The target is the XisI protein from Armatimonadota.

Target sequence: MKTVDELREAIRVVFAEWEKLPRLPSHWNVVGVSDTAHDRYTLNHINYKNDRYDSSLLAHLEIRDGKIWILTDNTEEGVATDLVREGVPKSLIVLGFYIPATREAGEFAVA

Starting nanobody, numbered sequentially along the chain: EVQLVESGGGLVQPGGSLRLSCAASGVTGRIITMGWFRQAPGKGREFVATHARYFLGGRTNYADSVKGRFTISRDNAGNSVYLQMNSLRAEDTAVYYCLFVTRDRGGSGKFYTYWGQGTQVTVSS

Computed backbone of the complex, before any changes:
């Protein structure tokens, strides 16, 4: 059983670890943006090239009704894997980028 | 215990080609980023090319000074990275370093960065 605050902390820990990826001078890094007031969380790849920035979304998470909804996941291993490693039960994670029928066939929550 | 060994450097004439290799040993996690950097005498270490495997489908990026001439690649087993260098120029003269970022597969999920010892590339007539 996890409280909403425990879910927020799990997301914070996951993002903090991703932010430890090497920051290359003048090139790119990974940045987490957390809005705990609305429970919206994005993990972003920031690229700096030719005096311009470009950003790409790695993941978009929201907390809804006591569960973590993953709305976008562009990571190779899946950000749900990171959350489970941090102790979030699979029953509290919704792979929102799948339709409900696909979620029913999986190990995570349907909604 | 993780060791990265670069090879393939040497002396080459302008317009020539070299292929650098970097082999990792002792890795217990998953390699999620691979890269090449270079350092010319009296200058700082400069980005050349990276492959970010942590993105689904992977992401490759090149410094503008090498784009179109250099190609980063890797073997499917994931323990070696290569840099094919074509149309070499005098300004490409540098020590080339490979970089690997790994992620623990175990309980920690932590990221670790490793650098190679470097291989000299010299472009001279």
């Amino acid at each position: 059983m996890k409280t909403v605050d425990e879910l927020r902390e799990a997301i914070r820990v996951v993002f903090a670890e991703w932010e430890k990826l090497p920051r290359l001078p003048s090139h790119w890094n990974v940045v987490g943006v957390s809005d705990t007031a609305h429970d919206r969380y994005t993990l972003n790849h920031i690229n700096y090239k030719n005096d311009r920035y470009d950003s790409s979304l790695l993941a978009h998470l929201e907390i809804r009704d006591g569960k973590i909804w993953i709305l976008t996941d562009n990571t190779e291993e899946g950000v749900a894997t990171d959350l489970v490693r941090e102790g979030v039960p699979k029953s509290l994670i919704v792979l929102g980028f799948y339709i409900p029928a696909t979620r029913e066939a999986g190990e995570f929550a349907v909604a | 215990e993780v060791q990265l060994v670069e090879s393939g450097g040497g002396l080459v004439q302008p317009g020539g080609s070299l292929r650098l290799s970097c082999a990792a040993s002792g890795v217990t996690g998953r390699i999620i980023t691979m890269g090449w950097f270079r350092q010319a005498p009296g200058k700082g270490r400069e980005f050349v090319a990276t492959h970010a495997r942590y993105f689904l489908g992977g992401r490759t990026n090149y410094a503008d000074s090498v784009k179109g001439r250099f190609t980063i690649s890797r073997d499917n087993a994931g323990n070696s990275v290569y840099l094919q260098m074509n149309s070499l120029r005098a300004e490409d003269t540098a020590v080339y370093y490979c970089l690997f970022v790994t992620r623990d597969r175990g309980g920690s999920g932590k990221f670790y960065t490793y650098w190679g010892q470097g291989t000299q590339v010299t472009v001279s007539s």

Nothing here is measured in a lab: every structure and every outcome is a computed prediction.

Q: Does the R30N+L56F+V101Y mutant hold the target more tightly than the starting baseline?

A: Seemingly not; its predicted grip loosens drastically. In the baseline, binder Arg30 forms salt bridges with target Glu76 and Glu77, Leu56 lies against target Asn74 and Glu76, and Val101 meets target Pro22. The mutant cannot be placed reliably, so the responsible substitution is unclear.

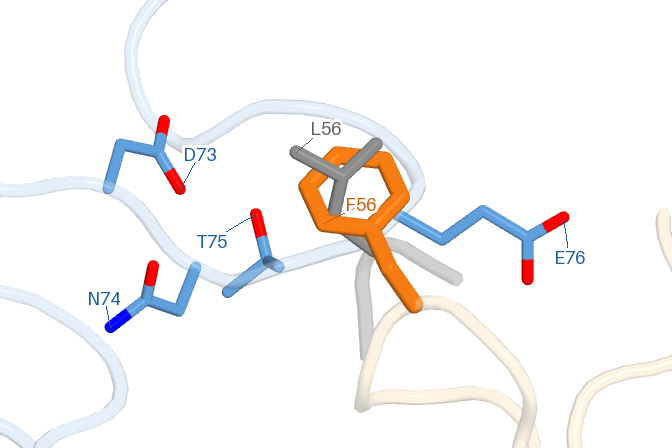
L56F beside target Asn74 and Glu76, with the old side chain gray, the new one orange and target residues blue. Each close-up shows one of several predicted models, with close polar atoms joined by dashes; the discussion ignores those that don't recur across predictions.

Q: Rank Y54F against the baseline: which binds more strongly?

A: Neither; they look equivalent in the prediction. Binder Tyr54, in CDR2, sits among target Trp18, Leu21, Trp28 and Leu58 and hydrogen-bonds to His45. Phenylalanine loses that bond but keeps these nonpolar neighbors, suggesting that the hydroxyl is dispensable. The baseline stays.

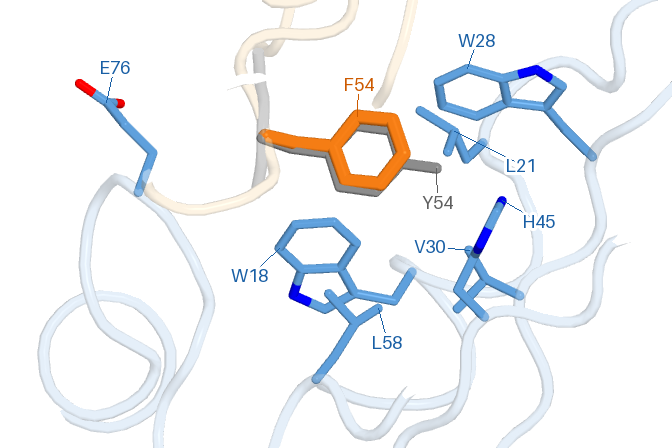
Y54F among target Trp18, Leu21, His45 and Leu58.

Q: Does A52L+Y54F+S108G make the association less stable?

A: No, it is predicted to become more stable, and this is the new baseline. Binder Leu52 reaches target Trp28, where alanine had no lasting contact. Phe54 keeps its nonpolar site, and Gly108 only grazes the target. Since Y54F alone was neutral, added hydrophobic contact from Leu52 is a plausible, unisolated cause.

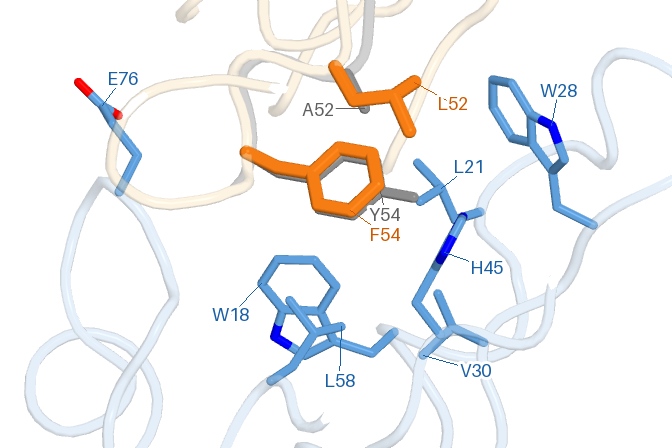
Y54F and A52L near target Trp18, Leu21, Trp28 and Leu58.

Q: Should F54Y+L99R+T113Y go forward for affinity maturation?

A: No; it is predicted to undermine binding. Binder Tyr54 regains its bond to target His45, and Tyr113 meets target Pro22 and hydrogen-bonds to the Lys20 backbone. But Arg99 gives up leucine's close contact with target Leu24. Placing a charge beside that nonpolar patch may cost more than the new bonds repay.

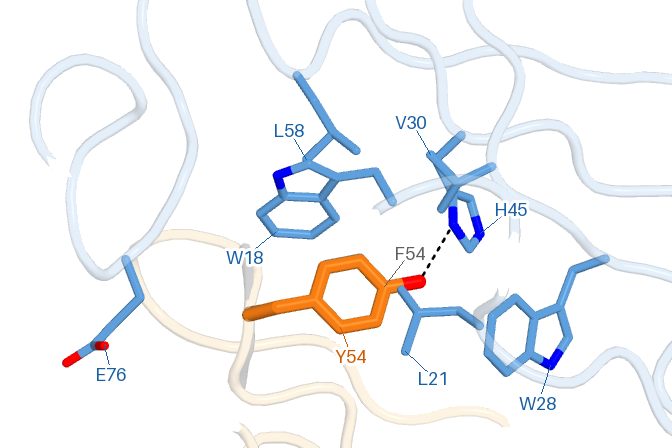
F54Y amid target Trp18, Leu21, Val30 and His45.

Q: If I may ask, does L56K reduce the binder's hold?

A: No, the modelled hold is essentially unaffected. Binder Lys56 keeps leucine's backbone pairing with target Asn74 and adds a hydrogen bond to the Asp73 backbone. A bond carrying little weight would fit a site where water competes. The baseline is unchanged.

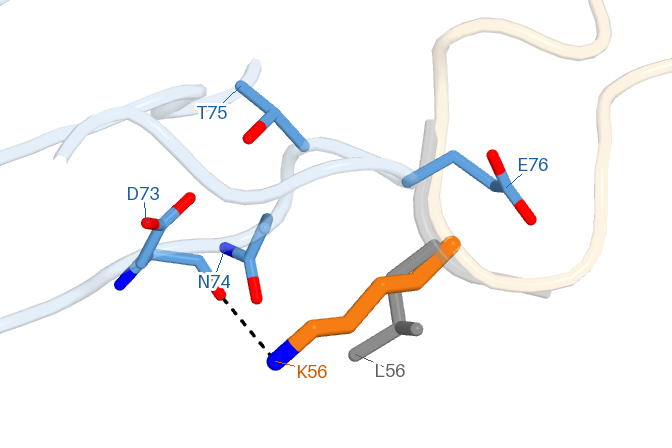
L56K alongside target Asp73 and Asn74.

Q: Gain, loss or no change from T113L?

A: A predicted gain, which becomes the baseline. In CDR3, binder Thr113 only brushes target Pro22, whereas leucine settles against it. This substitution stands alone, so the credit is its own: a longer nonpolar side chain probably covers the proline ring better.

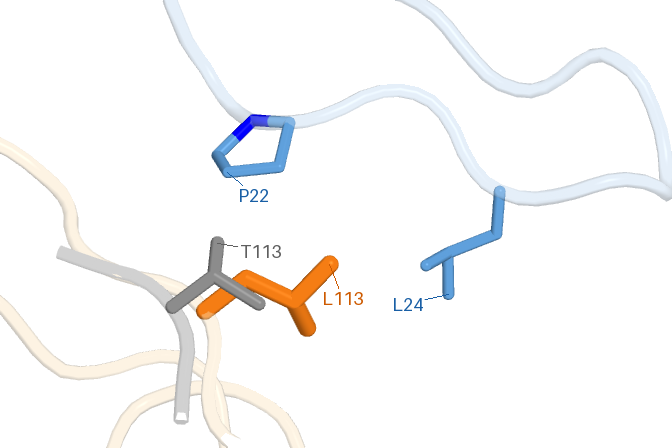
T113L next to target Pro22 and Leu24.

Q: Does K110R tighten the grip?

A: Seemingly not; the predicted grip stays similar. Binder Lys110 scarcely reaches target Glu17, and arginine does no more. Exchanging positive charges at the fringe apparently matters little, and lysine stays.

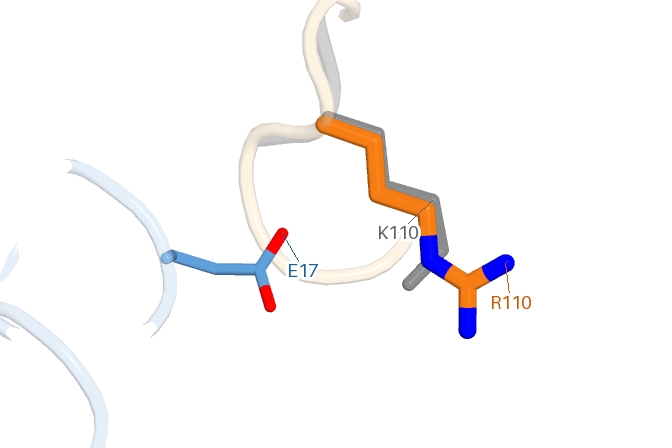
K110R near target Glu17.

Q: Which binds more strongly, R30Y+G109S+F111V or the baseline?

A: The baseline, by a wide predicted margin. Binder Tyr30 still touches target Glu76 and Glu77 but cannot form arginine's salt bridges. Phe111 spanned target Trp18, Leu21 and Pro22, while valine reaches only Leu21. Either loss could outweigh Ser109's new contact with target Glu17.

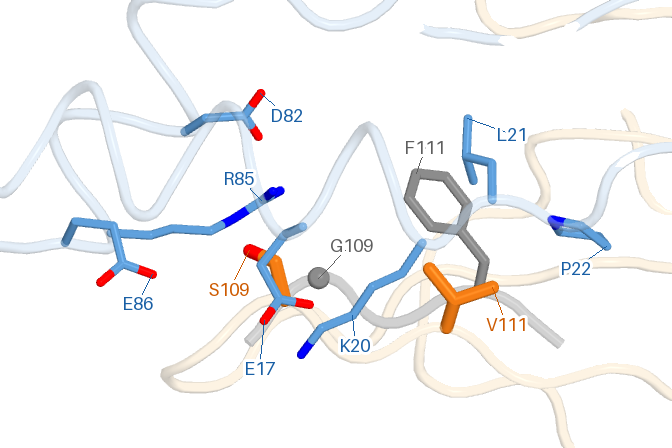
F111V and G109S near target Glu17, Leu21 and Pro22.

Q: Does I32V+T33I+L56K destabilize the complex?

A: No, computed stability rises, and all three enter the baseline. In CDR1, binder Ile33 rests against target Leu21 and Leu24, where threonine only skimmed Leu24. Val32 has no steady contact, and Lys56 again bonds to the target's Asp73 backbone. L56K was neutral earlier, so Ile33's nonpolar contact is the likeliest explanation, though it is not tested alone.

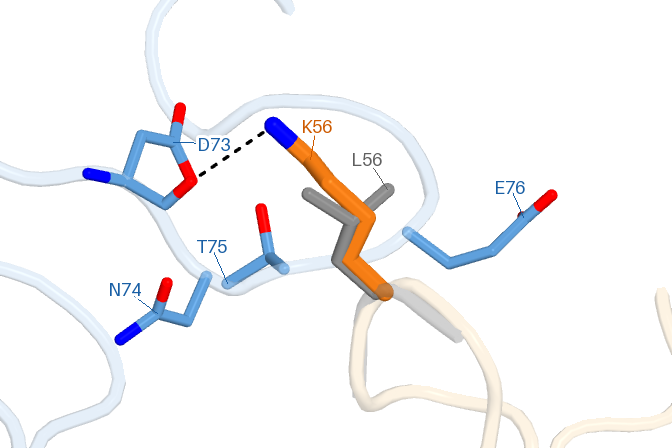
L56K against the target stretch from Asp73 to Glu76.

Q: Does L52P+G108R+G109Y belong in an affinity-maturation round?

A: No; modelled binding weakens. Binder Pro52 touches target Trp28, Arg108 finds no stable partner, and Tyr109 meets target Glu17 and Arg85 while bonding to the Asp82 backbone. Meanwhile, binder Lys56 and Arg59 lose hydrogen bonds. Adding a proline and removing two glycines may strain the loops, but the contacts alone do not settle it.

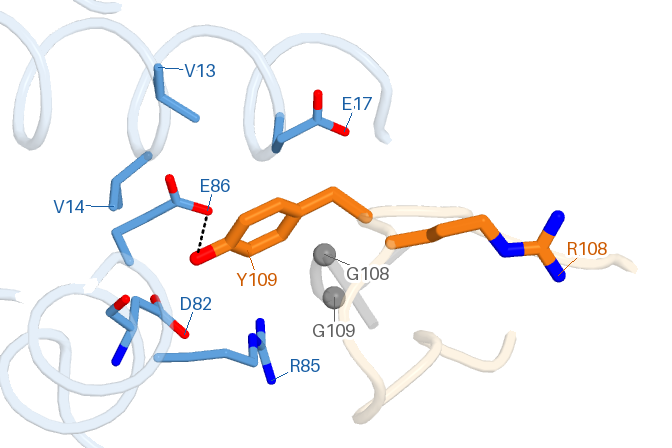
G109Y and G108R by target Glu17, Asp82 and Arg85.

Q: Forgive my asking, but does R30Y+F54L+F111V reduce the hold?

A: Yes, the predicted hold falls sharply. Binder Tyr30 loses the salt bridge to target Glu77. Leu54 loses target His45 and Leu58, though it gains Trp28, and Val111 no longer reaches target Trp18. Two rings shrink and a charge disappears together, so the blame cannot be divided.

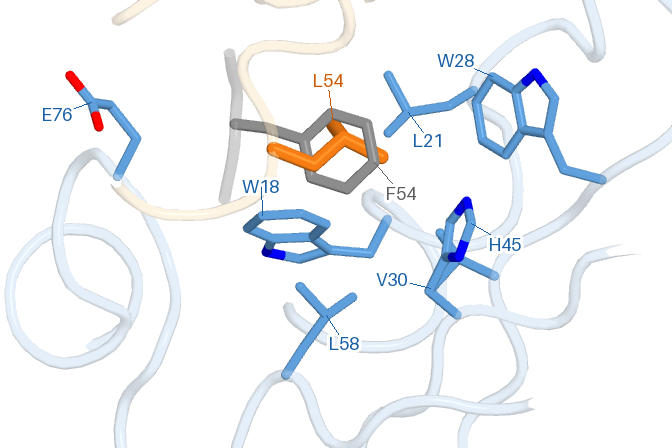
F54L among target Trp18, Leu21, Trp28, His45 and Leu58.

Q: Is R103N+G107L+F111T a gain, a loss or neither?

A: A large predicted loss. Binder Arg103 lay against target Trp18 and paired with Asp82; asparagine does neither. Thr111 keeps only target Pro22, so both positions abandon Trp18. Leu107's new contact with target Glu86 appears to be poor compensation.

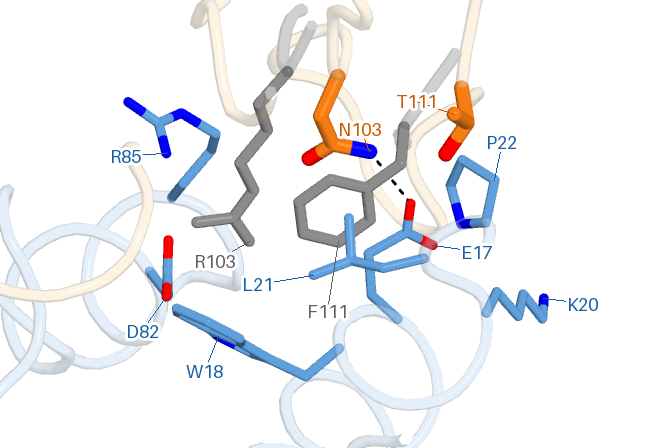
F111T and R103N around target Trp18, Pro22 and Asp82.

Q: Does the R30Q+T50D+F54L mutant hold on more tightly?

A: Seemingly not; its modelled grip is far looser. Binder Gln30 trades the salt bridge to target Glu77 for a hydrogen bond. Asp50 brings a charge near target Trp28 with no evident partner, and Leu54 again loses target His45 and Leu58. Phe111 is intact here, so keeping that ring is not enough.

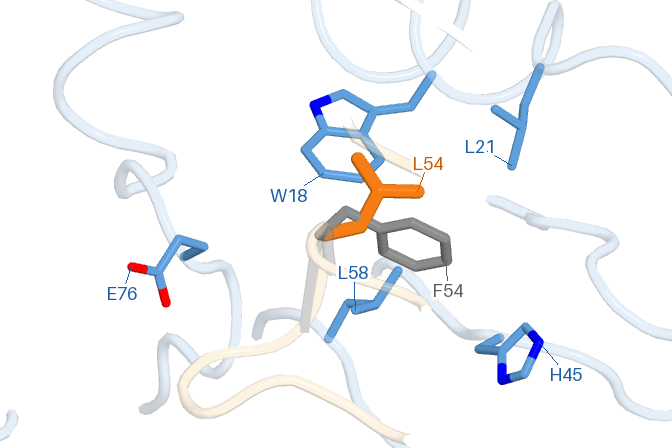
F54L with target Trp18, Leu21, His45 and Leu58.

Q: How does R103K rank against the baseline?

A: The baseline is predicted to bind more strongly. Binder Lys103 preserves the salt bridge to target Asp82 but loses contact with Trp18. Charge alone therefore seems insufficient: arginine's broad, flat tip may suit the neighboring tryptophan better.

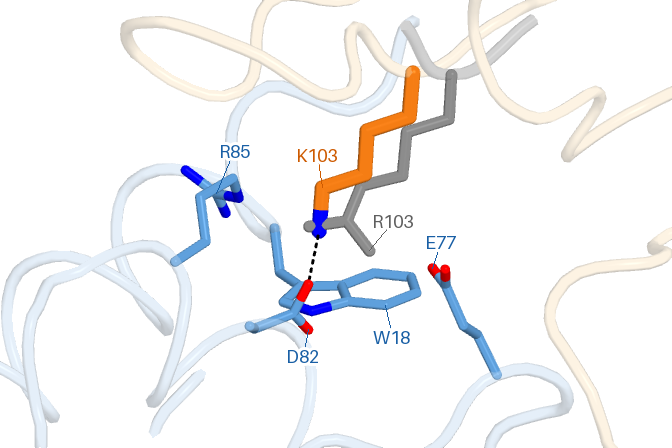
R103K near target Trp18, Asp82 and Arg85.

Q: Does L113I make the association less stable?

A: No, computed stability is about the same. Binder Ile113 keeps target Pro22 and adds Leu24, while other contacts come and go. Either hydrophobic isomer seems adequate, and leucine remains.

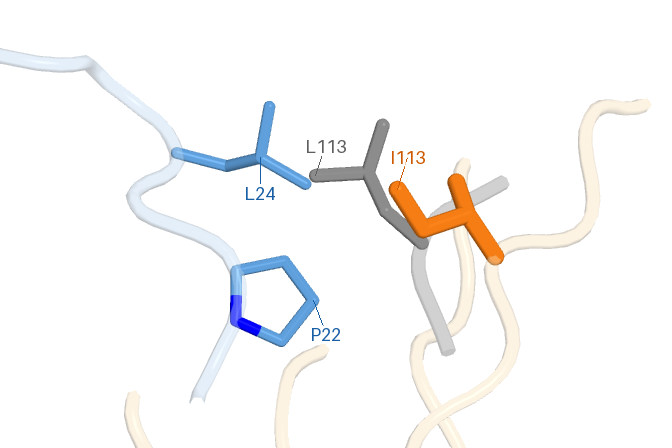
L113I beside target Pro22 and Leu24.

Q: Should T50Y+G108Q+F111W be taken into affinity maturation?

A: Optional; predicted binding seems unaffected, and the baseline stands. Binder Tyr50 gains target Trp28 and a hydrogen bond to Asn47, while Gln108 stays peripheral. Trp111 keeps phenylalanine's partners and adds target Lys20 and a bond to the Glu17 backbone. However, binder Arg103 loses target Trp18, so gains and losses may cancel.

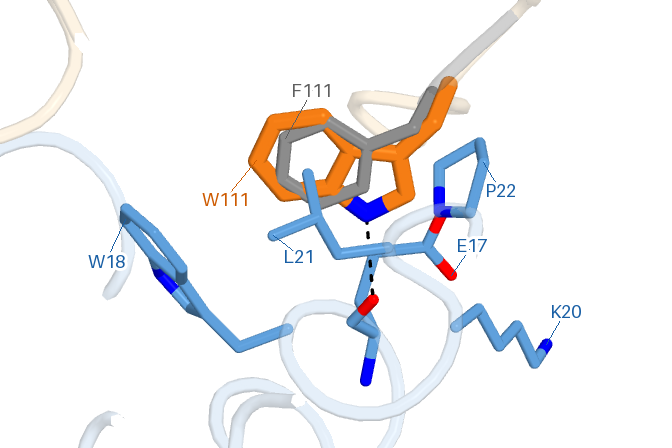
F111W among target Glu17, Trp18, Lys20, Leu21 and Pro22.

The best design overall carries I32V+T33I+A52L+Y54F+L56K+S108G+T113L and is predicted to bind far better than the start, with a confidently modelled interface.

Final sequence: EVQLVESGGGLVQPGGSLRLSCAASGVTGRIVIMGWFRQAPGKGREFVATHLRFFKGGRTNYADSVKGRFTISRDNAGNSVYLQMNSLRAEDTAVYYCLFVTRDRGGGGKFYLYWGQGTQVTVSS

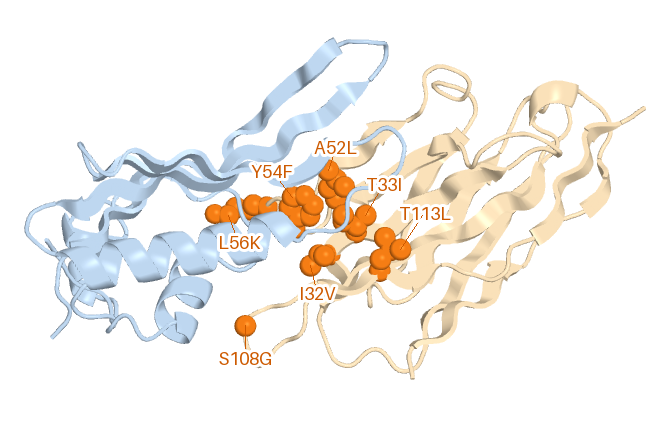
The final complex, with the target pale blue, the binder pale orange and side chains that differ from the start as orange spheres.

What, then, does this target want? The predictions favor nonpolar cover over its Trp18, Leu21, Pro22, Leu24 and Leu58. On the binder, that means phenylalanine or tyrosine at 54, a large aromatic at 111, and leucine or isoleucine at 113. Ile33, Leu52 and Leu99 probably help, though none is tested alone.

Around that patch, the predictions favor binder Arg103, which meets both target Asp82 and Trp18, and Arg30, which faces target Glu77. Binder position 56 accepts leucine or lysine, both pairing through the backbone with target Asn74, and 110 accepts lysine or arginine.

Avoid replacing Arg103, even with lysine. On the evidence of combined substitutions, also avoid shrinking the rings at 54 and 111, removing the charge at 30, or adding charge at 50 or 99. Extra hydrogen bonds alone bring no clear predicted benefit; close nonpolar contact looks the better investment.